Our target is bS6, a protein of the small ribosomal subunit, here from Chloroflexota. The site is a face of its beta sheet, including the strand residues from arginine to lysine near the C-terminus, flanked by a helix and some loops.

The target sequence: MRNYELTVILTPTIAEEDIPQAMQKLQELVTKNGGTITDTQHWGRRRLSYPIEHHTEGNYVTMKLGLEPEKARDLETSLNIAEEYLRYLLLKVSD

The starting binder, a nanobody: QVQLVESGGGLVQPGRSLRLSCAASGYISINADMAWYRQAPGKQRELVASILSGDRTDYADSVKGRFTISRDNGKNTVYLQMNSLKPEDTAVYYCNVLLLNYWGQGTQVTVSS

Predicted structure:
């Protein structure tokens, strides 16, 4: 079990009232793929560093989680399938 | 936070080639959007090449046909193959994780006779 940080950019087309459900769905996806979530933060709608699919903003969600290294690709595959995530970035955290 | 370390820079003659590497300190997503930038003395940092999800690549006009960005996800490494180098390519080259705007410390490339 190693420490990871997952950043997910939710598409800005998700209405504000639907964000809690979208975050819950993301958390369930992580736990189904073997992740143990220790922190979840929604940073709100933020400007992207570069346009993604013609969007200049998105809702940033950051999660801290424990994950076995061999499960990382499975988690990424599951994230890639979902259309509500513009981008994601999974990083192993140093010490 | 992940650390990025660039390497492969040096002093070379015009027309020669260099291959830059950017290694992440740990696991990074297989589809991470990554880029190489460069900054010459007294100039602003400029985008050189990017590799996005689905391995879609883009290049600055000044390097098209000469530079190639690629990655080896098994080694958490992004490369910049720089062919037919010119004096105007002289700069410090940086890699960047675009989504989080994480930067490496840079590697110097000098193209001179």
């Amino acid at each position: 079990m190693r420490n990871y940080e997952l950043t997910v950019i939710l598409t800005p087309t998700i209405a504000e009232e639907d964000i809690p459900q979208a975050m819950q769905k993301l958390q369930e996806l992580v736990t189904k793929n073997g992740g143990t979530i220790t922190d979840t933060q929604h940073w709100g709608r933020r400007r992207l560093s570069y346009p993604i699919e013609h969007h200049t903003e998105g809702n940033y969600v950051t999660m801290k989680l424990g994950l076995e290294p061999e499960k990382a690709r499975d988690l990424e595959t599951s994230l890639n399938i979902a259309e509500e995530y513009l981008r994601y970035l999974l990083l192993k955290v140093s010490d | 936070q992940v650390q990025l370390v660039e390497s492969g820079g040096g002093l070379v003659q015009p027309g020669r080639s260099l291959r830059l590497s950017c290694a992440a300190s740990g696991y990074i997503s297989i589809n991470a959007d990554m880029a190489w930038y460069r900054q010459a003395p007294g100039k602003q940092r400029e985008l050189v090449a990017s590799i996005l999800s689905g391995d879609r690549t883009d290049y600055a006009d000044s390097v098209k046909g000469r530079f190639t960005i690629s990655r080896d996800n098994g080694k958490n490494t992004v490369y910049l193959q720089m062919n037919s180098l010119k004096p105007e390519d002289t700069a410090v080259y940086y890699c960047n994780v675009l989504l989080l705007n994480y930067w490496g410390q840079g590697t110097q490339v000098t193209v001179s006779s």

Numbering runs sequentially along each chain, with no antibody scheme. None of these binders has been made or tested; structures and outcomes alike are computed.

At the outset, the binder's CDR1 lies along target residues Leu89 to Lys92, its Asp33 forms a salt bridge with target Arg87, and its CDR3 covers the sheet. Each step makes one edit to the reference, meaning the best design so far.

We begin with L99F, which is predicted to bind the target more loosely. In CDR3, Leu99 rests on target Ile9 and Arg87; phenylalanine also reaches Thr7, Tyr88 and Leu89. The wider contact doesn't explain the loss, and leucine stays.

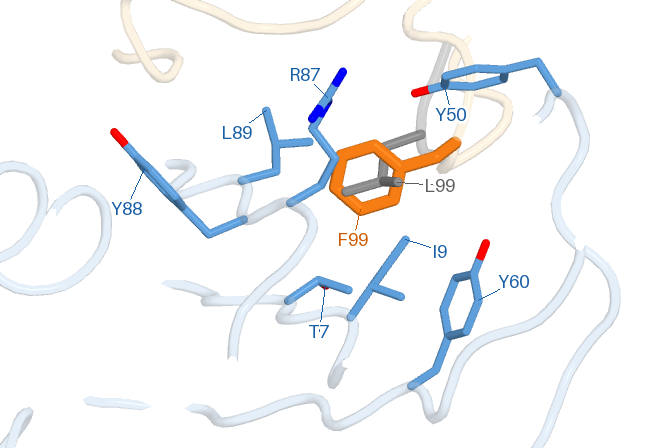
L99F near target Ile9, Arg87 and Leu89, with the old side chain gray, the new one orange and target residues blue. Dashes in these pictures mark polar contacts in a single prediction; only those that persist from model to model count as bonds in the text.

The binder bearing L98V is expected to engage less tightly than the reference. Both side chains meet target Tyr50, but with valine the backbone hydrogen bond to target Ser49 disappears. Branching next to the backbone may suit this CDR3 position poorly.

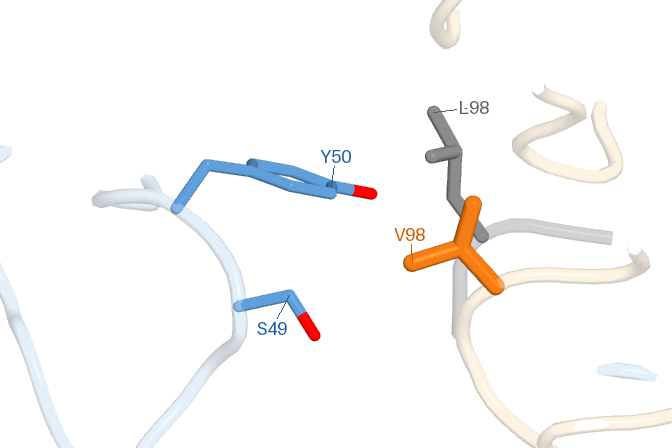
L98V beside target Ser49 and Tyr50.

Now L100F, and the predicted call is enhanced binding. Leu100 touches target Thr7 and Leu89; phenylalanine keeps these and adds Ile9, Tyr60, Arg87 and Tyr88. A flat ring plausibly covers this largely nonpolar patch more fully. This becomes the reference.

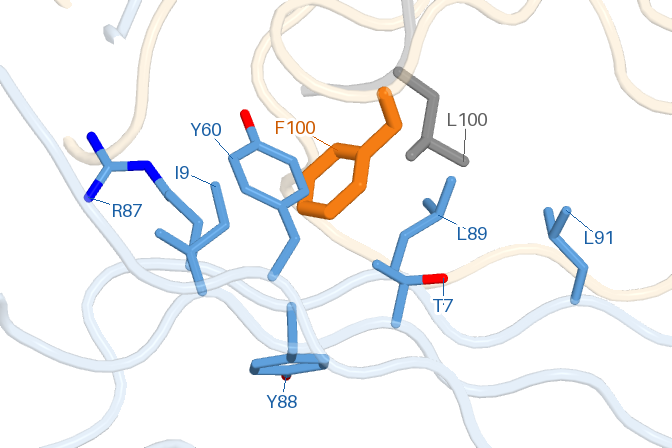
L100F among target Thr7, Ile9, Tyr60 and Leu89.

The I30R variant outperforms the reference in predicted binding, and we carry it forward. This CDR1 position keeps its backbone hydrogen bond to target Glu76, but now puts a positive charge near target Arg73, hardly an obvious benefit. The binder's Ser29 settles against target Glu76 and Leu90, so the gain may be indirect.

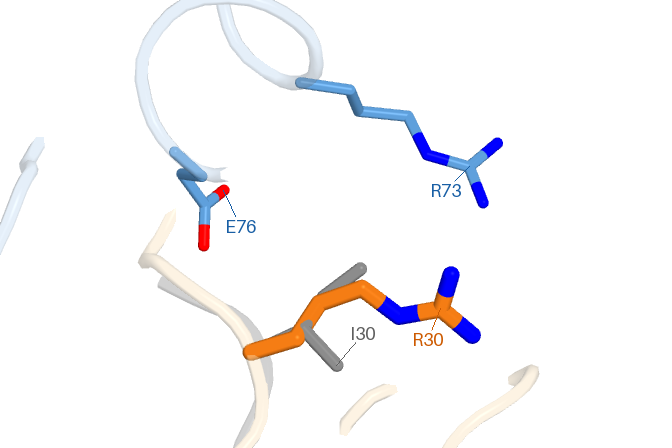
I30R near target Arg73 and Glu76.

As for S53K, it is modelled to bind more tightly, and it joins the reference. In CDR2, Ser53 only grazes target Arg87, whereas lysine lies against it. Packing by the long side chain perhaps outweighs the repulsion between like charges.

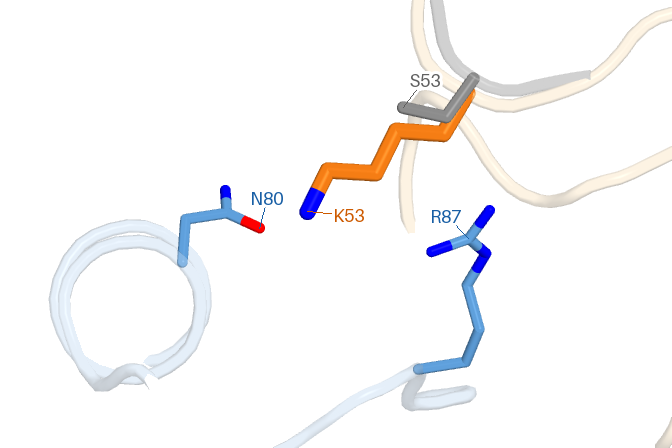
S53K near target Asn80 and Arg87.

The binder bearing S29Y is predicted to engage far less tightly. Ser29 nestles against target Glu76, Tyr88 and Leu90, hydrogen-bonding to the Leu90 backbone through both its own backbone and its hydroxyl. Tyrosine holds no stable contact, and the binder's Tyr27 loses its backbone bond to target Lys92. The ring probably doesn't fit, dislodging the loop.

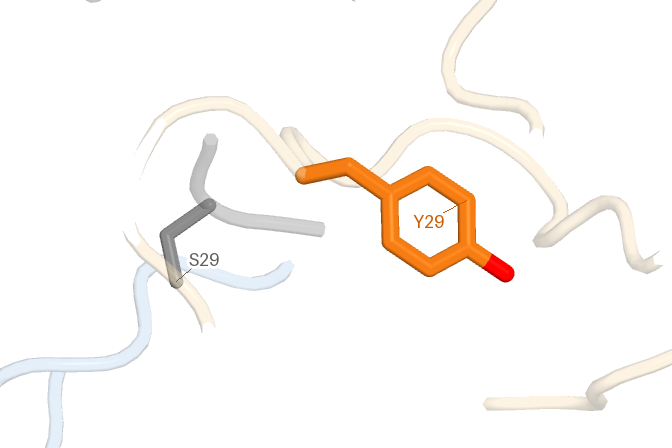
S29Y, with the old binder laid onto the new pose and no target residue near enough to draw.

Next is L52Y, where we predict essentially no change in binding. Either side chain at this CDR2 position leans on target Tyr50, and the ring finds no new partner. We keep leucine.

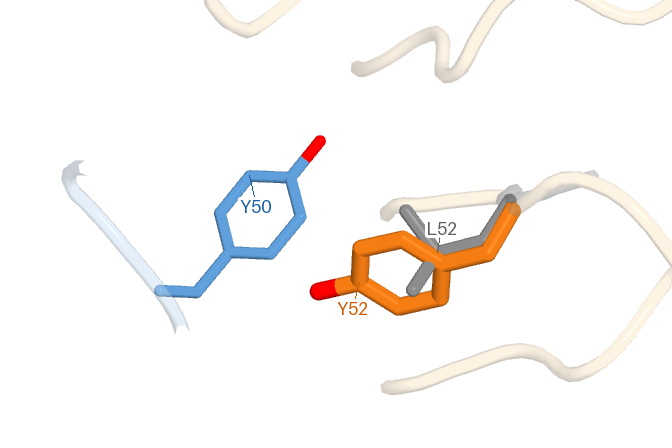
L52Y beside target Tyr50.

In predicted binding, the I28G variant falls far below the reference. Ile28 of CDR1 sits on target Leu89, while glycine merely brushes target Glu76 and Leu90, and the binder's Ser29 loses some packing too. A hydrophobic contact is gone, and the loop is probably floppier.

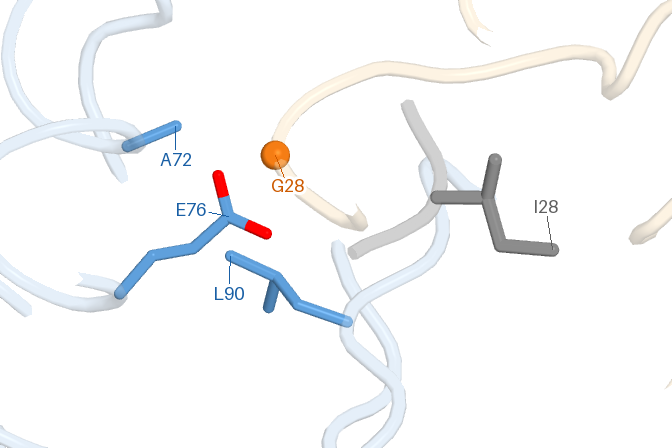
I28G near target Ala72, Glu76 and Leu90, with the old binder laid onto the new pose.

With F100L, the binder is expected to hold the target far more loosely. Going back to leucine gives up target Ile9, Tyr60, Arg87 and Tyr88, leaving Thr7 and Leu89. The ring evidently still matters with Arg30 and Lys53 in the binder.

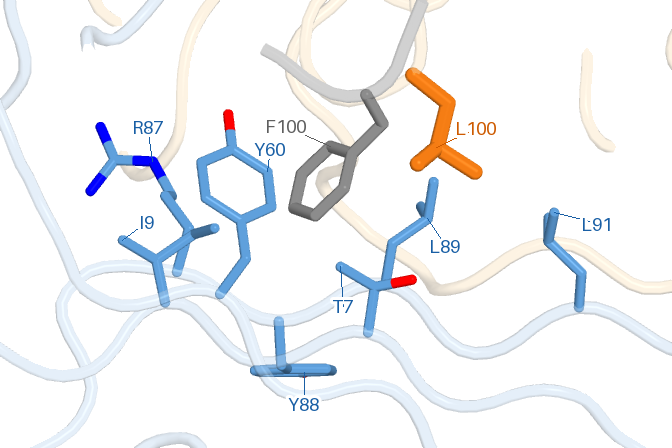
F100L among target Thr7, Ile9, Tyr60 and Leu89.

The binder bearing I28T engages less tightly in the prediction. Threonine is branched like isoleucine, but smaller and polar; it loses target Leu89 and only skims Leu90. Taken with the larger loss for glycine, this suggests that nonpolar bulk counts here.

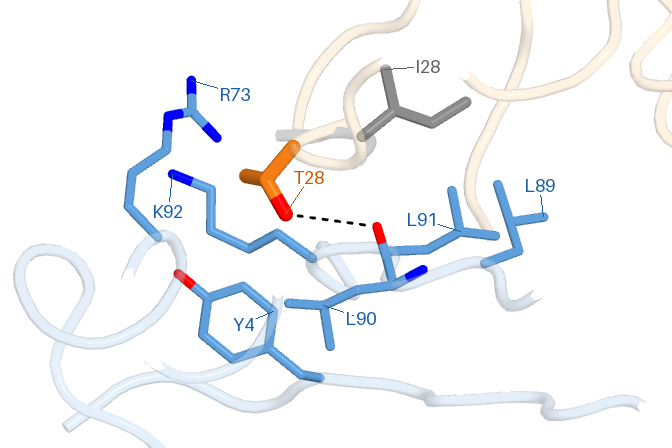
I28T near target Leu89, Leu90 and Leu91.

We turn to Y102V, and the computed call is about the same binding. Tyr102, at the end of CDR3, rests on target Leu91, while valine makes only glancing contact with Leu89 and Leu91. That packing seems to contribute little. The reference stands.

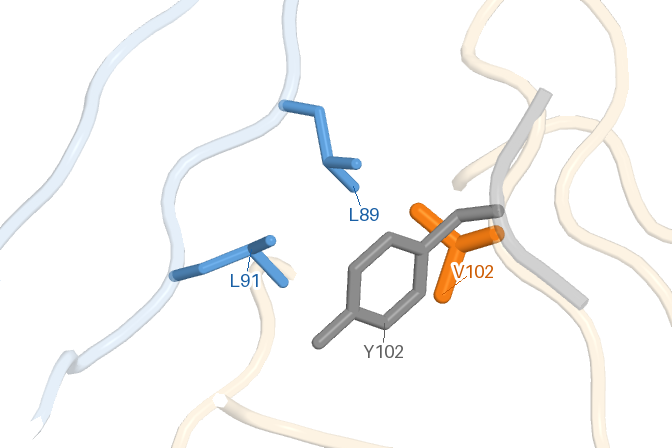
Y102V near target Leu89 and Leu91.

The Y27G variant's predicted binding falls well short of the reference. Tyr27 lies against target Tyr4, Ala72 and Leu90, hydrogen-bonds to Glu76, and pairs backbone to backbone with Lys92. Glycine retains just a faint touch on target Leu90 and Leu91. The binder's Ser29 also loses its backbone pairing, so the tyrosine may anchor the whole loop.

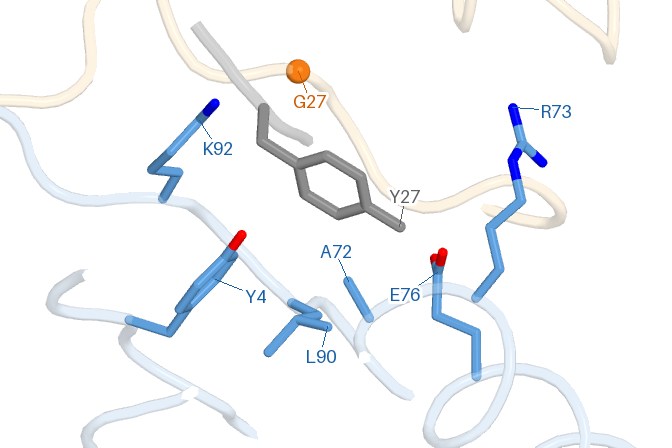
Y27G near target Tyr4, Ala72, Glu76 and Lys92.

For F100W, the prediction is looser binding. Tryptophan keeps most of phenylalanine's partners but loses target Tyr60, and the binder's Leu99 comes away from target Ile9 and Leu48. The larger ring may crowd its neighbour.

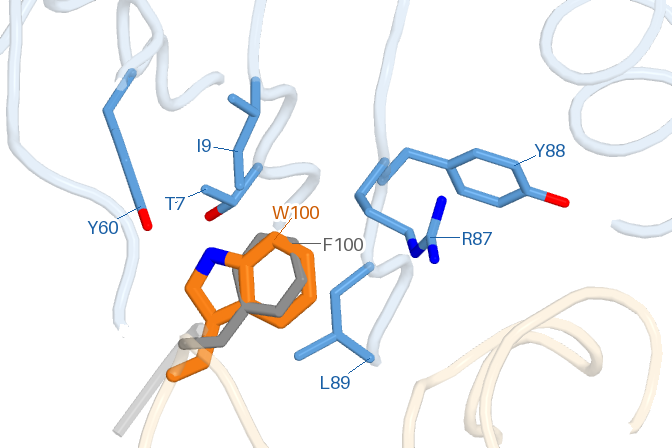
F100W among target Thr7, Ile9, Tyr60 and Leu89.

The binder bearing Y27S is modelled to engage far less tightly. Serine preserves the backbone bond to target Lys92, but loses the ring's packing and the hydrogen bond to Glu76. Backbone pairing alone appears insufficient, though we can't separate the ring's share from the hydroxyl's.

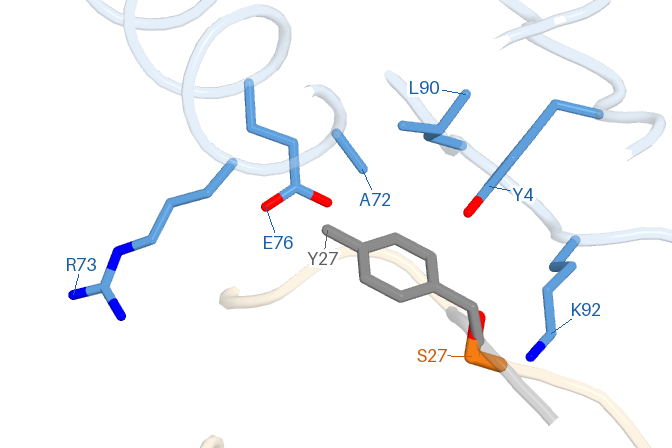
Y27S near target Tyr4, Ala72, Glu76 and Lys92.

Consider L98I, for which the predicted call is reduced binding. Both isomers rest on target Tyr50, so the contacts offer no explanation. Isoleucine shares valine's branching next to the backbone, which may be the common problem.

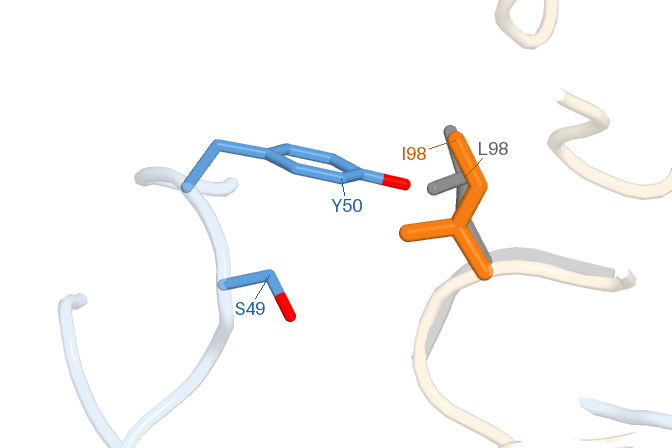
L98I beside target Ser49 and Tyr50.

The S29G variant badly underperforms the reference in computed binding. Glycine loses serine's hydrogen bonds to target Leu90 and scarcely meets that residue or Glu76. New bonds, from binder Arg30 to target Thr77 and binder Lys53 to target Asn80, don't compensate. Alongside the tyrosine result, this points to a tight spot suited to a small hydrogen-bond donor.

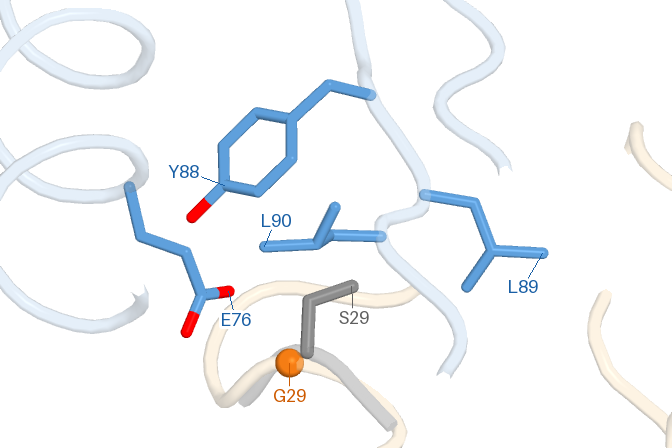
S29G near target Glu76, Tyr88 and Leu90.

With L99I, binding is expected to be looser. In this reference, Leu99 contacts target Ile9, Leu48, Tyr50 and Arg87, with a backbone hydrogen bond to Tyr60. Isoleucine picks up target Ile52 but loses Ile9, Arg87 and that bond, while the binder's Phe100 leaves target Tyr60. The altered branching seems to unsettle both positions.

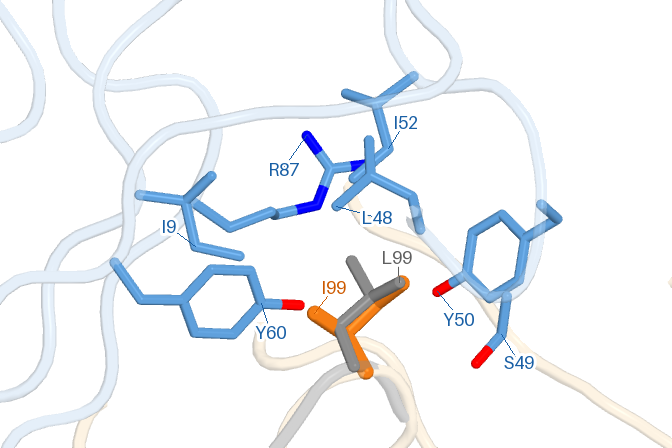
L99I among target Ile9, Leu48, Tyr50 and Ile52.

The binder bearing L99Q is predicted to engage less tightly than the reference. Glutamine keeps the backbone bond to target Tyr60 and adds hydrogen bonds to Ser49 and the Tyr50 backbone, but loses Arg87. Those bonds may not repay the cost of taking an amide out of water into nonpolar surroundings.

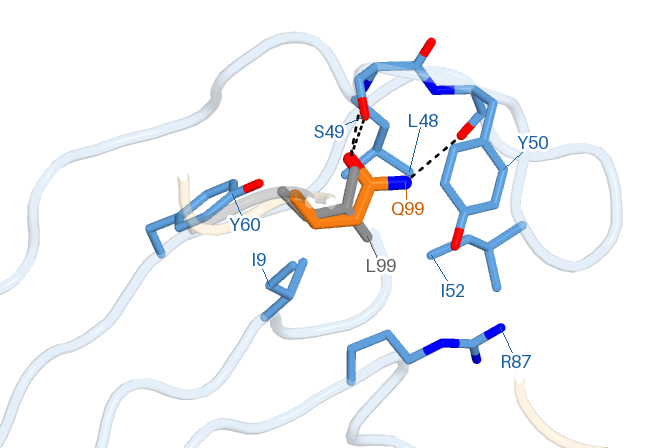
L99Q among target Ile9, Leu48, Ser49 and Tyr50.

The best design overall is therefore I30R+S53K+L100F, predicted to bind far better than the start, with a confidently modelled interface.

Its sequence: QVQLVESGGGLVQPGRSLRLSCAASGYISRNADMAWYRQAPGKQRELVASILKGDRTDYADSVKGRFTISRDNGKNTVYLQMNSLKPEDTAVYYCNVLLFNYWGQGTQVTVSS

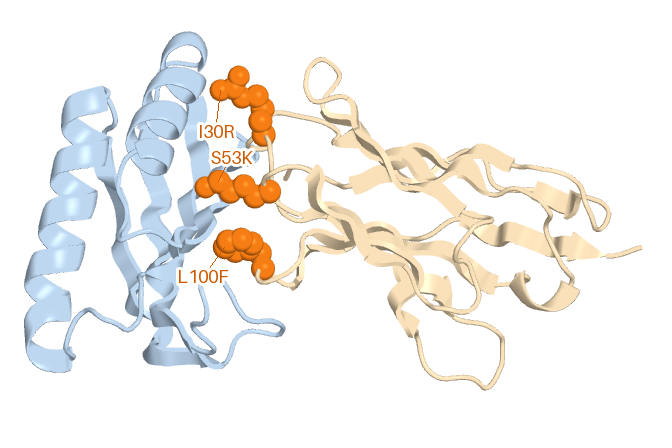
The whole final complex, target pale blue and binder pale orange, with side chains that differ from the start as orange spheres.

So what does this target want? Along its Leu89 to Lys92 strand, the predictions favor a CDR1 that pairs with the backbone, using tyrosine at binder position 27, a hydrophobic isoleucine at 28 and a small, hydrogen-bonding serine at 29. On the sheet and nearby loops, they favor leucines at binder positions 98 and 99, and phenylalanine at 100, where leucine seems too small and tryptophan too large. Arginine at 30 and lysine at 53 are favored despite neighbouring target arginines, while 52 and 102 tolerate the replacements tried. The binder's Asp33 keeps its salt bridge to target Arg87, but was never varied.

The predictions argue against glycine at 27, 28 or 29, against smaller polar residues at 27 or 28, against a ring at 29 or 99, and against beta-branching at 98 or 99. They also caution against trading leucine's fit at 99 for extra hydrogen bonds.